The target is formate dehydrogenase subunit delta from Halomonadaceae.

Target sequence: MALQQDEHLVRMVNQIAANLGGGRDEVQAVESIRNHVEKFWARSMKQRLIASLAKDDNELAPLARLATQQLAERQAQKER

Starting nanobody, numbered sequentially along the chain: EVQLVESGGGLVQAGGSLRLSCVASGIIVRNNALAWYRQPPGNERDWVATIFGEMTMYADSVKGRFTVSRDNAKNTLYLQMNSLEPEDTATYYCWDYINPIWGQGTLVTVSS

The two are predicted to dock like this:
Amino acid sequence: MALQQDEHLVRMVNQIAANLGGGRDEVQAVESIRNHVEKFWARSMKQRLIASLAKDDNELAPLARLATQQLAERQAQKER
Amino acid sequence: EVQLVESGGGLVQAGGSLRLSCVASGIIVRNNALAWYRQPPGNERDWVATIFGEMTMYADSVKGRFTVSRDNAKNTLYLQMNSLEPEDTATYYCWDYINPIWGQGTLVTVSS
Repeated sequence: MALQQDEHLVRMVNQIAANLGGGRDEVQAVESIRNHVEKFWARSMKQRLIASLAKDDNELAPLARLATQQLAERQAQKER
Repeated sequence: EVQLVESGGGLVQAGGSLRLSCVASGIIVRNNALAWYRQPPGNERDWVATIFGEMTMYADSVKGRFTVSRDNAKNTLYLQMNSLEPEDTATYYCWDYINPIWGQGTLVTVSS
């Protein structure tokens, strides 16, 4: 049951990455995706997305993965 | 090009129910991740609910009282609000995660 929500959230961020990442340099694309998630996703959704990084077979697209890793680093800094 | 038009708001007494509608054009409601947000008077917009495919997620303050759903034939998103409380008073917005444009919203006022 919890796996299905995480799979949907991964697919959501992959769609966002596909729409924001085209034609941009990687740094700008990753920052745009991360900013979108930080600005518009609820905390519970962000927490579940970050948790998906621990799964070996997550389906995160390359830019979405980088953006999610940045999100995780920033959340870890806030918890300290 | 993309439009999300909210309707169905109004004045309702505490304990009552109301269903909000969001008619979409320029996107296909079935295929997109969509959300409801609300903005109480004088406050920031707060997340209410998200729907994508079979996934629904809700803010803790509305769980068990609100239900998000869609009618794919009408390309319409719904928010069923039950057991309304004065704290639910807000302008309600539907919102597309891919095309993050805010519309006019629909005002819900819950009187005690």

None of these binders has been made or assayed, so all structures and binding effects are predictions.

The first mutant has serine in place of Ala33 in CDR1 and leucine in place of Phe52 in CDR2. Both original residues touch the target's Met12, and Phe52 also meets its His8, Arg11 and Gln15. Computed binding goes down sharply from the start. No reliable bound structure emerges, and the two effects cannot be separated.

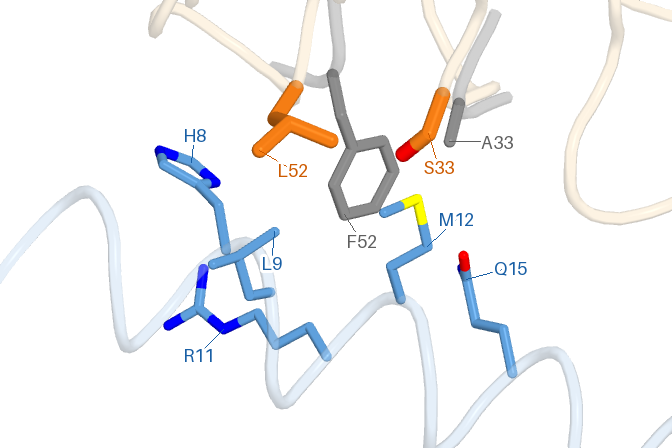
Leucine in place of Phe52 and serine in place of Ala33 (old side chains gray, new orange), near target His8, Arg11 and Met12 (blue). Throughout, dashed lines are the polar contacts of just the one model drawn; only those that persist from model to model count as bonds in the text.

Next come glutamine in place of Met55, which lies against target Gln5, His8 and Leu9, and valine in place of Tyr97. This CDR3 tyrosine contacts target Met12, Trp41 and Met45, and its backbone hydrogen-bonds to His36. Predicted affinity falls steeply, leaving the binding mode uncertain. Lost hydrophobic packing at either site could be responsible.

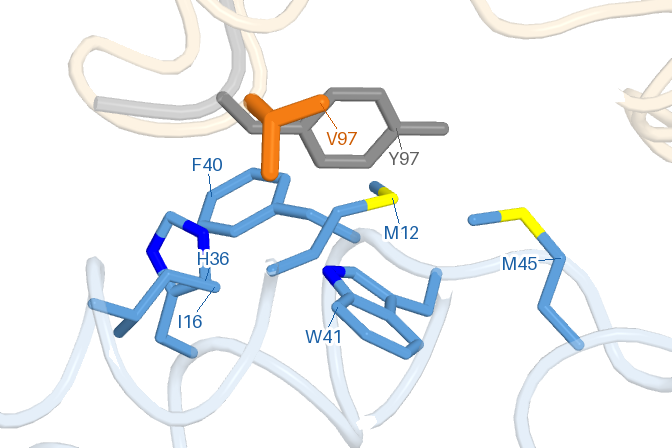
Valine in place of Tyr97, with target Met12, His36, Trp41 and Met45.

Lysine in place of Tyr97 is paired with histidine in place of Trp95, a CDR3 residue resting on target Phe40. Together they are expected to hurt badly. The nanobody cannot be placed with confidence, perhaps because more polar side chains suit this nonpolar patch poorly.

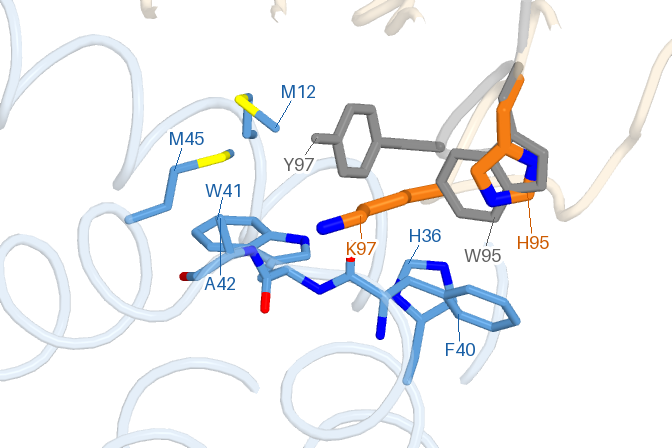
Lysine in place of Tyr97 and histidine in place of Trp95, overlaid on the earlier pose near target Phe40 and Trp41.

Further along CDR3, a mutant has methionine in place of Pro100, another neighbor of target Phe40. The modelled interaction gets stronger, and this becomes the current lead. Met100 lies against target His36, which its longer, flexible side chain probably reaches more easily.

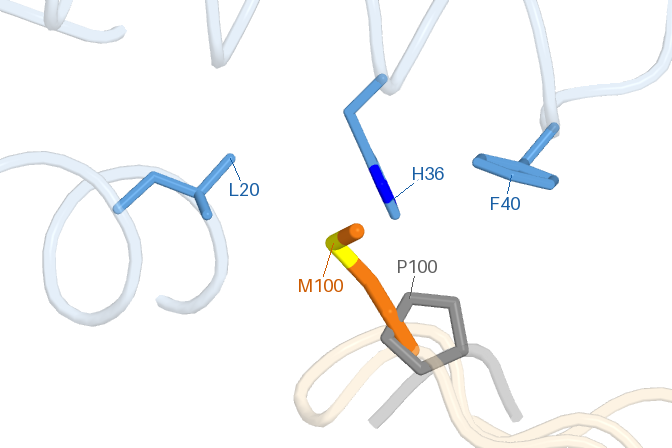
Methionine in place of Pro100, with target Leu20, His36 and Phe40.

On that background comes aspartate in place of Tyr97, whose ring now touches target Met12, Phe40 and Trp41. Computed binding goes down. Asp97 keeps the Met12 contact and the backbone bond, and adds hydrogen bonds to target His36 and Trp41. These apparently fail to repay the lost ring packing, and the binder's Ile98 also comes away from target Gln15 and Ile16.

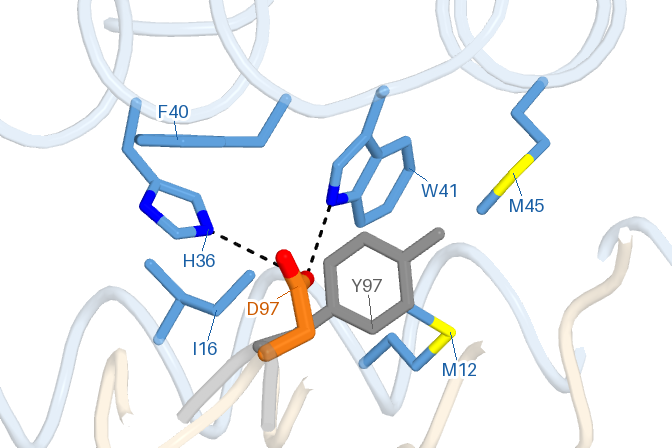
Aspartate in place of Tyr97, with target Met12, His36, Phe40 and Trp41.

Another mutant combines glutamate in place of Arg30, which has no lasting target contact, with phenylalanine in place of Ile98, which touches target Gln15, Ile16 and Asn19. Predicted affinity rises, and both substitutions join the current lead. Phe98 covers target Met12, Gln15 and Ile16 and keeps a backbone bond to Asn19, while Glu30 stays unengaged, so the ring is the likelier cause. Elsewhere, the binder's Glu54 gains a backbone bond to target His8, and Tyr97 loses its bond to target His36.

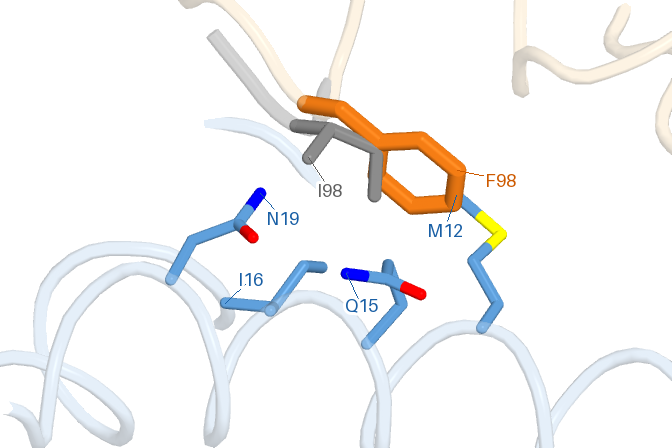
Phenylalanine in place of Ile98, with target Met12, Gln15, Ile16 and Asn19.

Histidine in place of Asn32, a CDR1 residue without a steady partner, comes with phenylalanine in place of Trp95, beside target Phe40. The pair is predicted to stabilize the complex and is carried forward. His32 finds no steady partner either, Phe95 stays against Phe40, and the binder's Met100 now reaches that residue too. The smaller ring may allow closer packing, though neither substitution is tested alone.

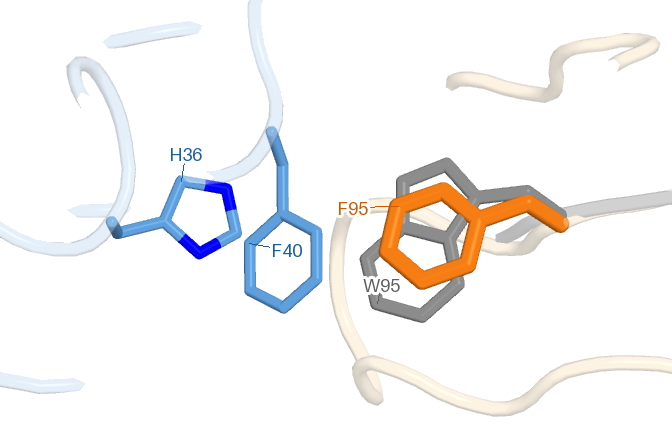
Phenylalanine in place of Trp95, with target His36 and Phe40.

The following mutant puts glycine in place of Tyr97, which in the current lead contacts target Met12, Phe40 and Trp41 and again has its backbone bond to His36. The modelled interaction gets much weaker, with no dependable bound arrangement. Removing the side chain probably leaves a cavity and loosens the loop.

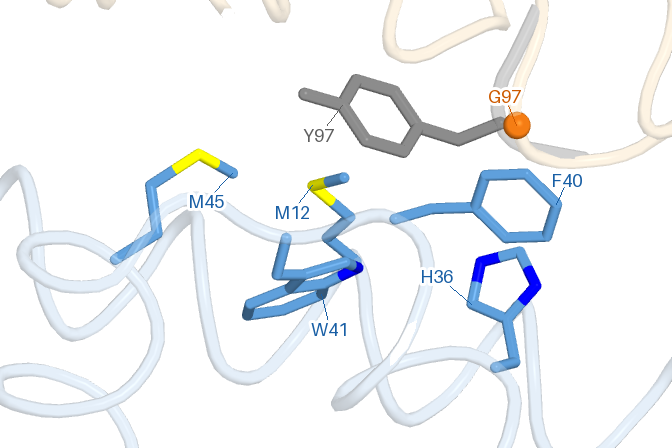
Glycine in place of Tyr97, overlaid on the earlier pose near target Met12, Phe40 and Trp41.

At the same site, tryptophan in place of Tyr97 accompanies isoleucine in place of Met55, the partner of target Gln5, His8 and Leu9. Computed binding goes down a long way. The nanobody shifts: Trp97 meets target Met12, Trp41 and Met45 but misses Phe40, and Ile55 retains only His8. Binder residues Ala33, Thr50 and Phe52 lose contacts, although Phe52 and Phe98 pick up others. The bulkier ring, the branched isoleucine or both may disturb the fit.

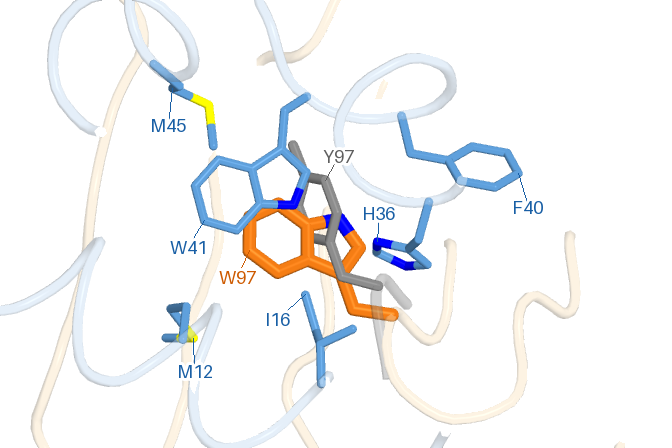
Tryptophan in place of Tyr97, with target Met12, Phe40, Trp41 and Met45.

A reversion puts isoleucine in place of Phe98, which now rests on target Gln15 and Ile16. Predicted affinity falls. Ile98 touches target Gln15 and Asn19, with a backbone bond to the latter, but misses Ile16. This isolates a benefit of phenylalanine, plausibly its reach to that hydrophobic residue.

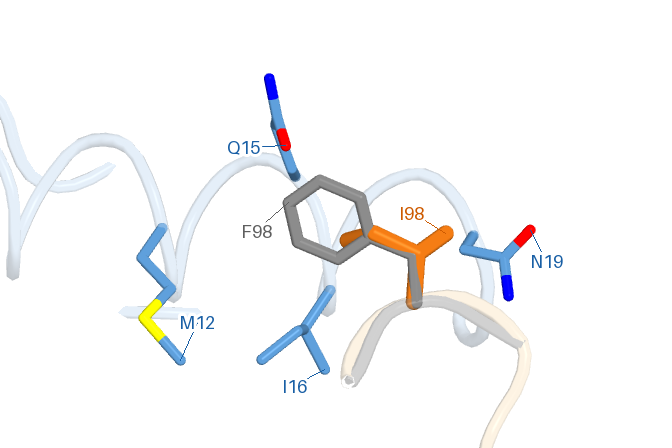
Isoleucine in place of Phe98, with target Gln15, Ile16 and Asn19.

In CDR2, threonine in place of Met55 alters the side chain spanning target Gln5, His8 and Leu9. The substitution is expected to hurt. Thr55 still meets Gln5 and His8 and hydrogen-bonds to the histidine, but it loses Leu9, and the binder's Met57 loses target Ser44. Nonpolar reach seems worth more here than the added bond.

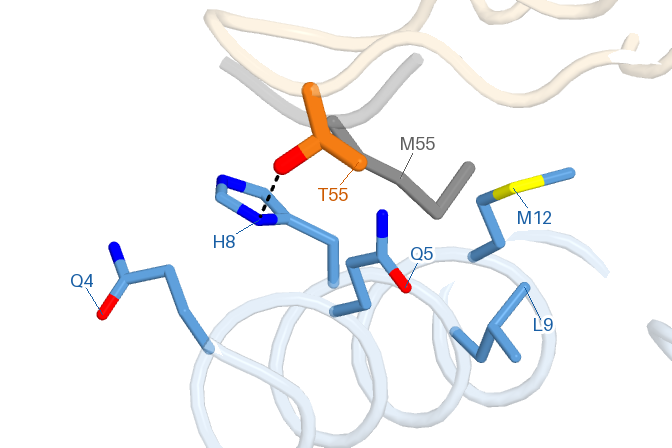
Threonine in place of Met55, with target Gln5, His8 and Leu9.

Valine in place of Phe95 and glutamine in place of Tyr97 change two rings that share target Phe40. They are predicted to destabilize the complex severely. No trustworthy bound structure results, consistent with a need for aromatic packing in this region.

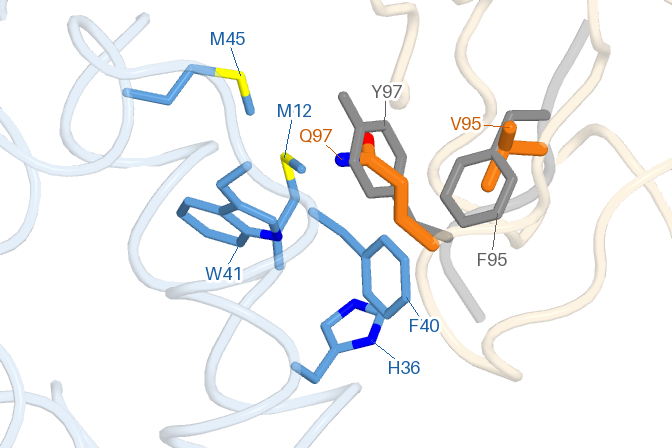
Glutamine in place of Tyr97 and valine in place of Phe95, with target Met12, Phe40 and Trp41.

Another mutant has aspartate in place of Glu54, whose backbone hydrogen-bonds to target His8. Computed binding is essentially unchanged, and the current lead keeps glutamate. Asp54 makes the same bond, which presumably depends little on side-chain length.

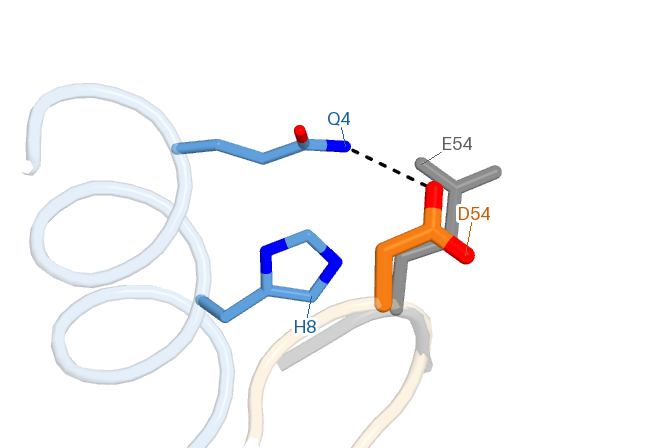
Aspartate in place of Glu54, with target Gln4 and His8.

Serine in place of Phe52, which contacts target His8, Arg11 and Met12, is combined with isoleucine in place of Phe98, next to target Gln15 and Ile16. The modelled interaction gets weaker. Ser52 keeps Met12 and forms a backbone bond to His8 but loses Arg11, Ile98 again misses Ile16, and the binder's Asn31 gains a backbone bond to target Gln15. Since Ile98 is unfavorable alone, the serine's share is unclear.

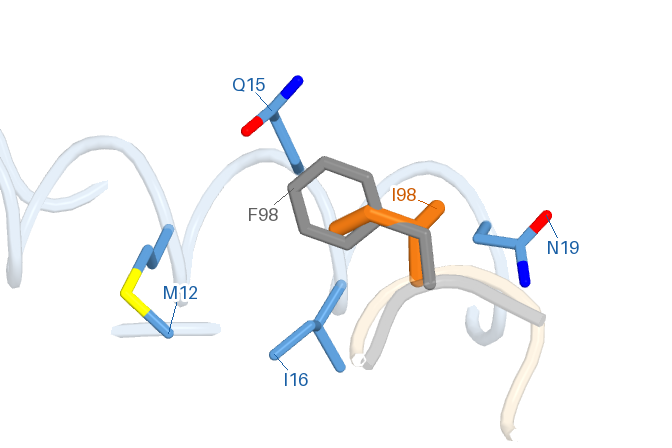
Isoleucine in place of Phe98, near target Met12, Gln15, Ile16 and Asn19.

Proline in place of Tyr97 changes the residue facing target Met12, Phe40 and Trp41 and bonded to His36. Predicted affinity falls sharply, and the nanobody has no well-defined position. Proline lacks both the aromatic ring and a backbone NH, so it may spoil packing and loop geometry together.

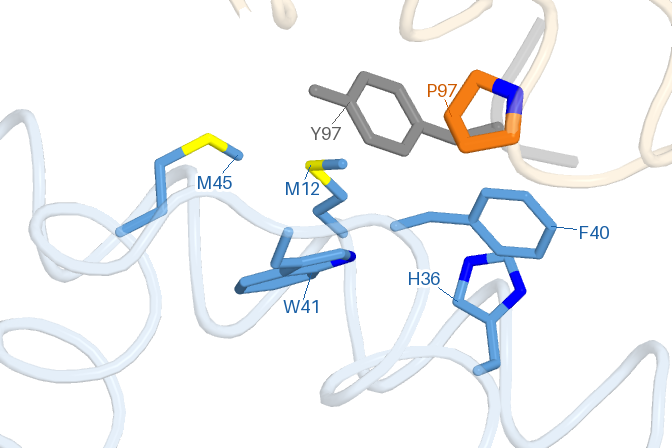
Proline in place of Tyr97, overlaid on the earlier pose near target His36, Phe40 and Trp41.

In CDR1, a mutant carries leucine in place of Ala33, which sits against target Met12. This is expected to hurt greatly. There is no reliable complex to inspect, but the space probably cannot hold a larger side chain.

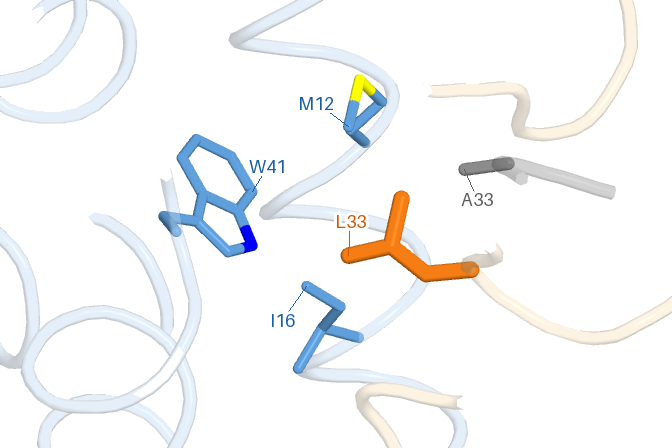
Leucine in place of Ala33, with target Met12, Ile16 and Trp41.

Aspartate in place of Phe52 and methionine in place of Tyr97 exchange two rings that both touch target Met12. Computed binding goes down heavily. Asp52 retains Met12, hydrogen-bonds to target His8 and forms a salt bridge with target Arg11. Met97 keeps the tyrosine's contacts except target Phe40. The new polar bonds apparently cannot offset the loss of one or both rings.

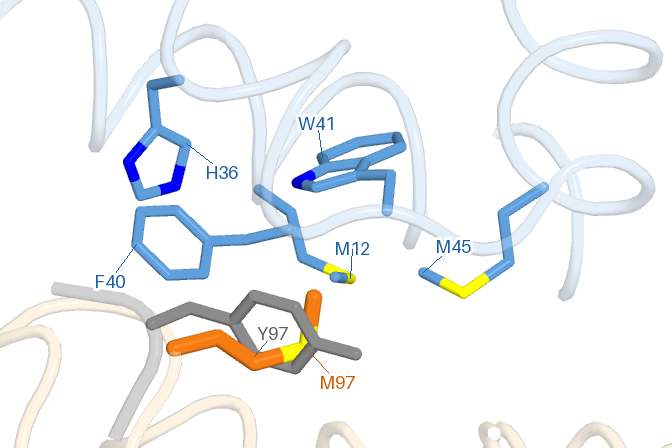
Methionine in place of Tyr97, with target Met12, His36, Phe40 and Trp41.

The best design overall has glutamate in place of Arg30, histidine in place of Asn32, phenylalanine in place of both Trp95 and Ile98, and methionine in place of Pro100. Its predicted binding is far stronger than the starting nanobody's, and its interface is modelled with confidence.

Final sequence: EVQLVESGGGLVQAGGSLRLSCVASGIIVENHALAWYRQPPGNERDWVATIFGEMTMYADSVKGRFTVSRDNAKNTLYLQMNSLEPEDTATYYCFDYFNMIWGQGTLVTVSS

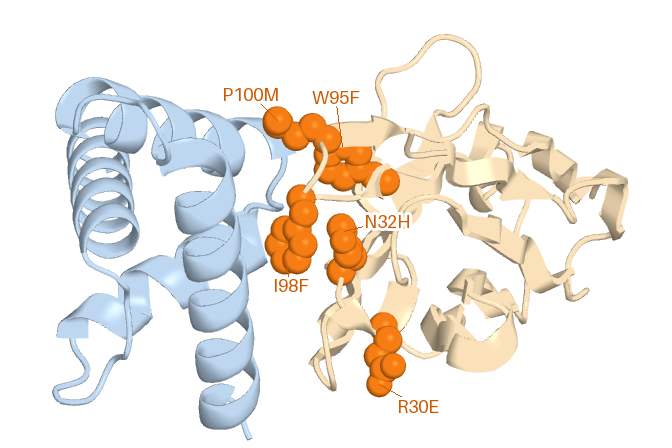
The final complex, with the target pale blue, the binder pale orange and side chains that differ from the start as orange spheres.

The predictions favor a binder that covers the target's Met12, Ile16, Phe40 and Trp41 with well-fitted aromatic and nonpolar side chains. In CDR3, that means tyrosine at 97, where every mutant with a replacement fares worse, phenylalanine over isoleucine at 98, and methionine over proline at 100. Phenylalanine suits position 95, although its own contribution is not isolated.

Elsewhere in the binder, they favor a small alanine at 33 and a long methionine at 55 that reaches target Leu9. Phe52 looks worth keeping, on the evidence of paired substitutions only, while position 54 accepts either acidic residue. The framework's Tyr37, Trp47 and Trp102 and CDR2's Thr50, Thr56 and Met57 also contact the target but are never varied. The predictions argue against adding bulk at 33, putting glycine or proline at 97, and giving up hydrophobic packing for hydrogen bonds or a salt bridge.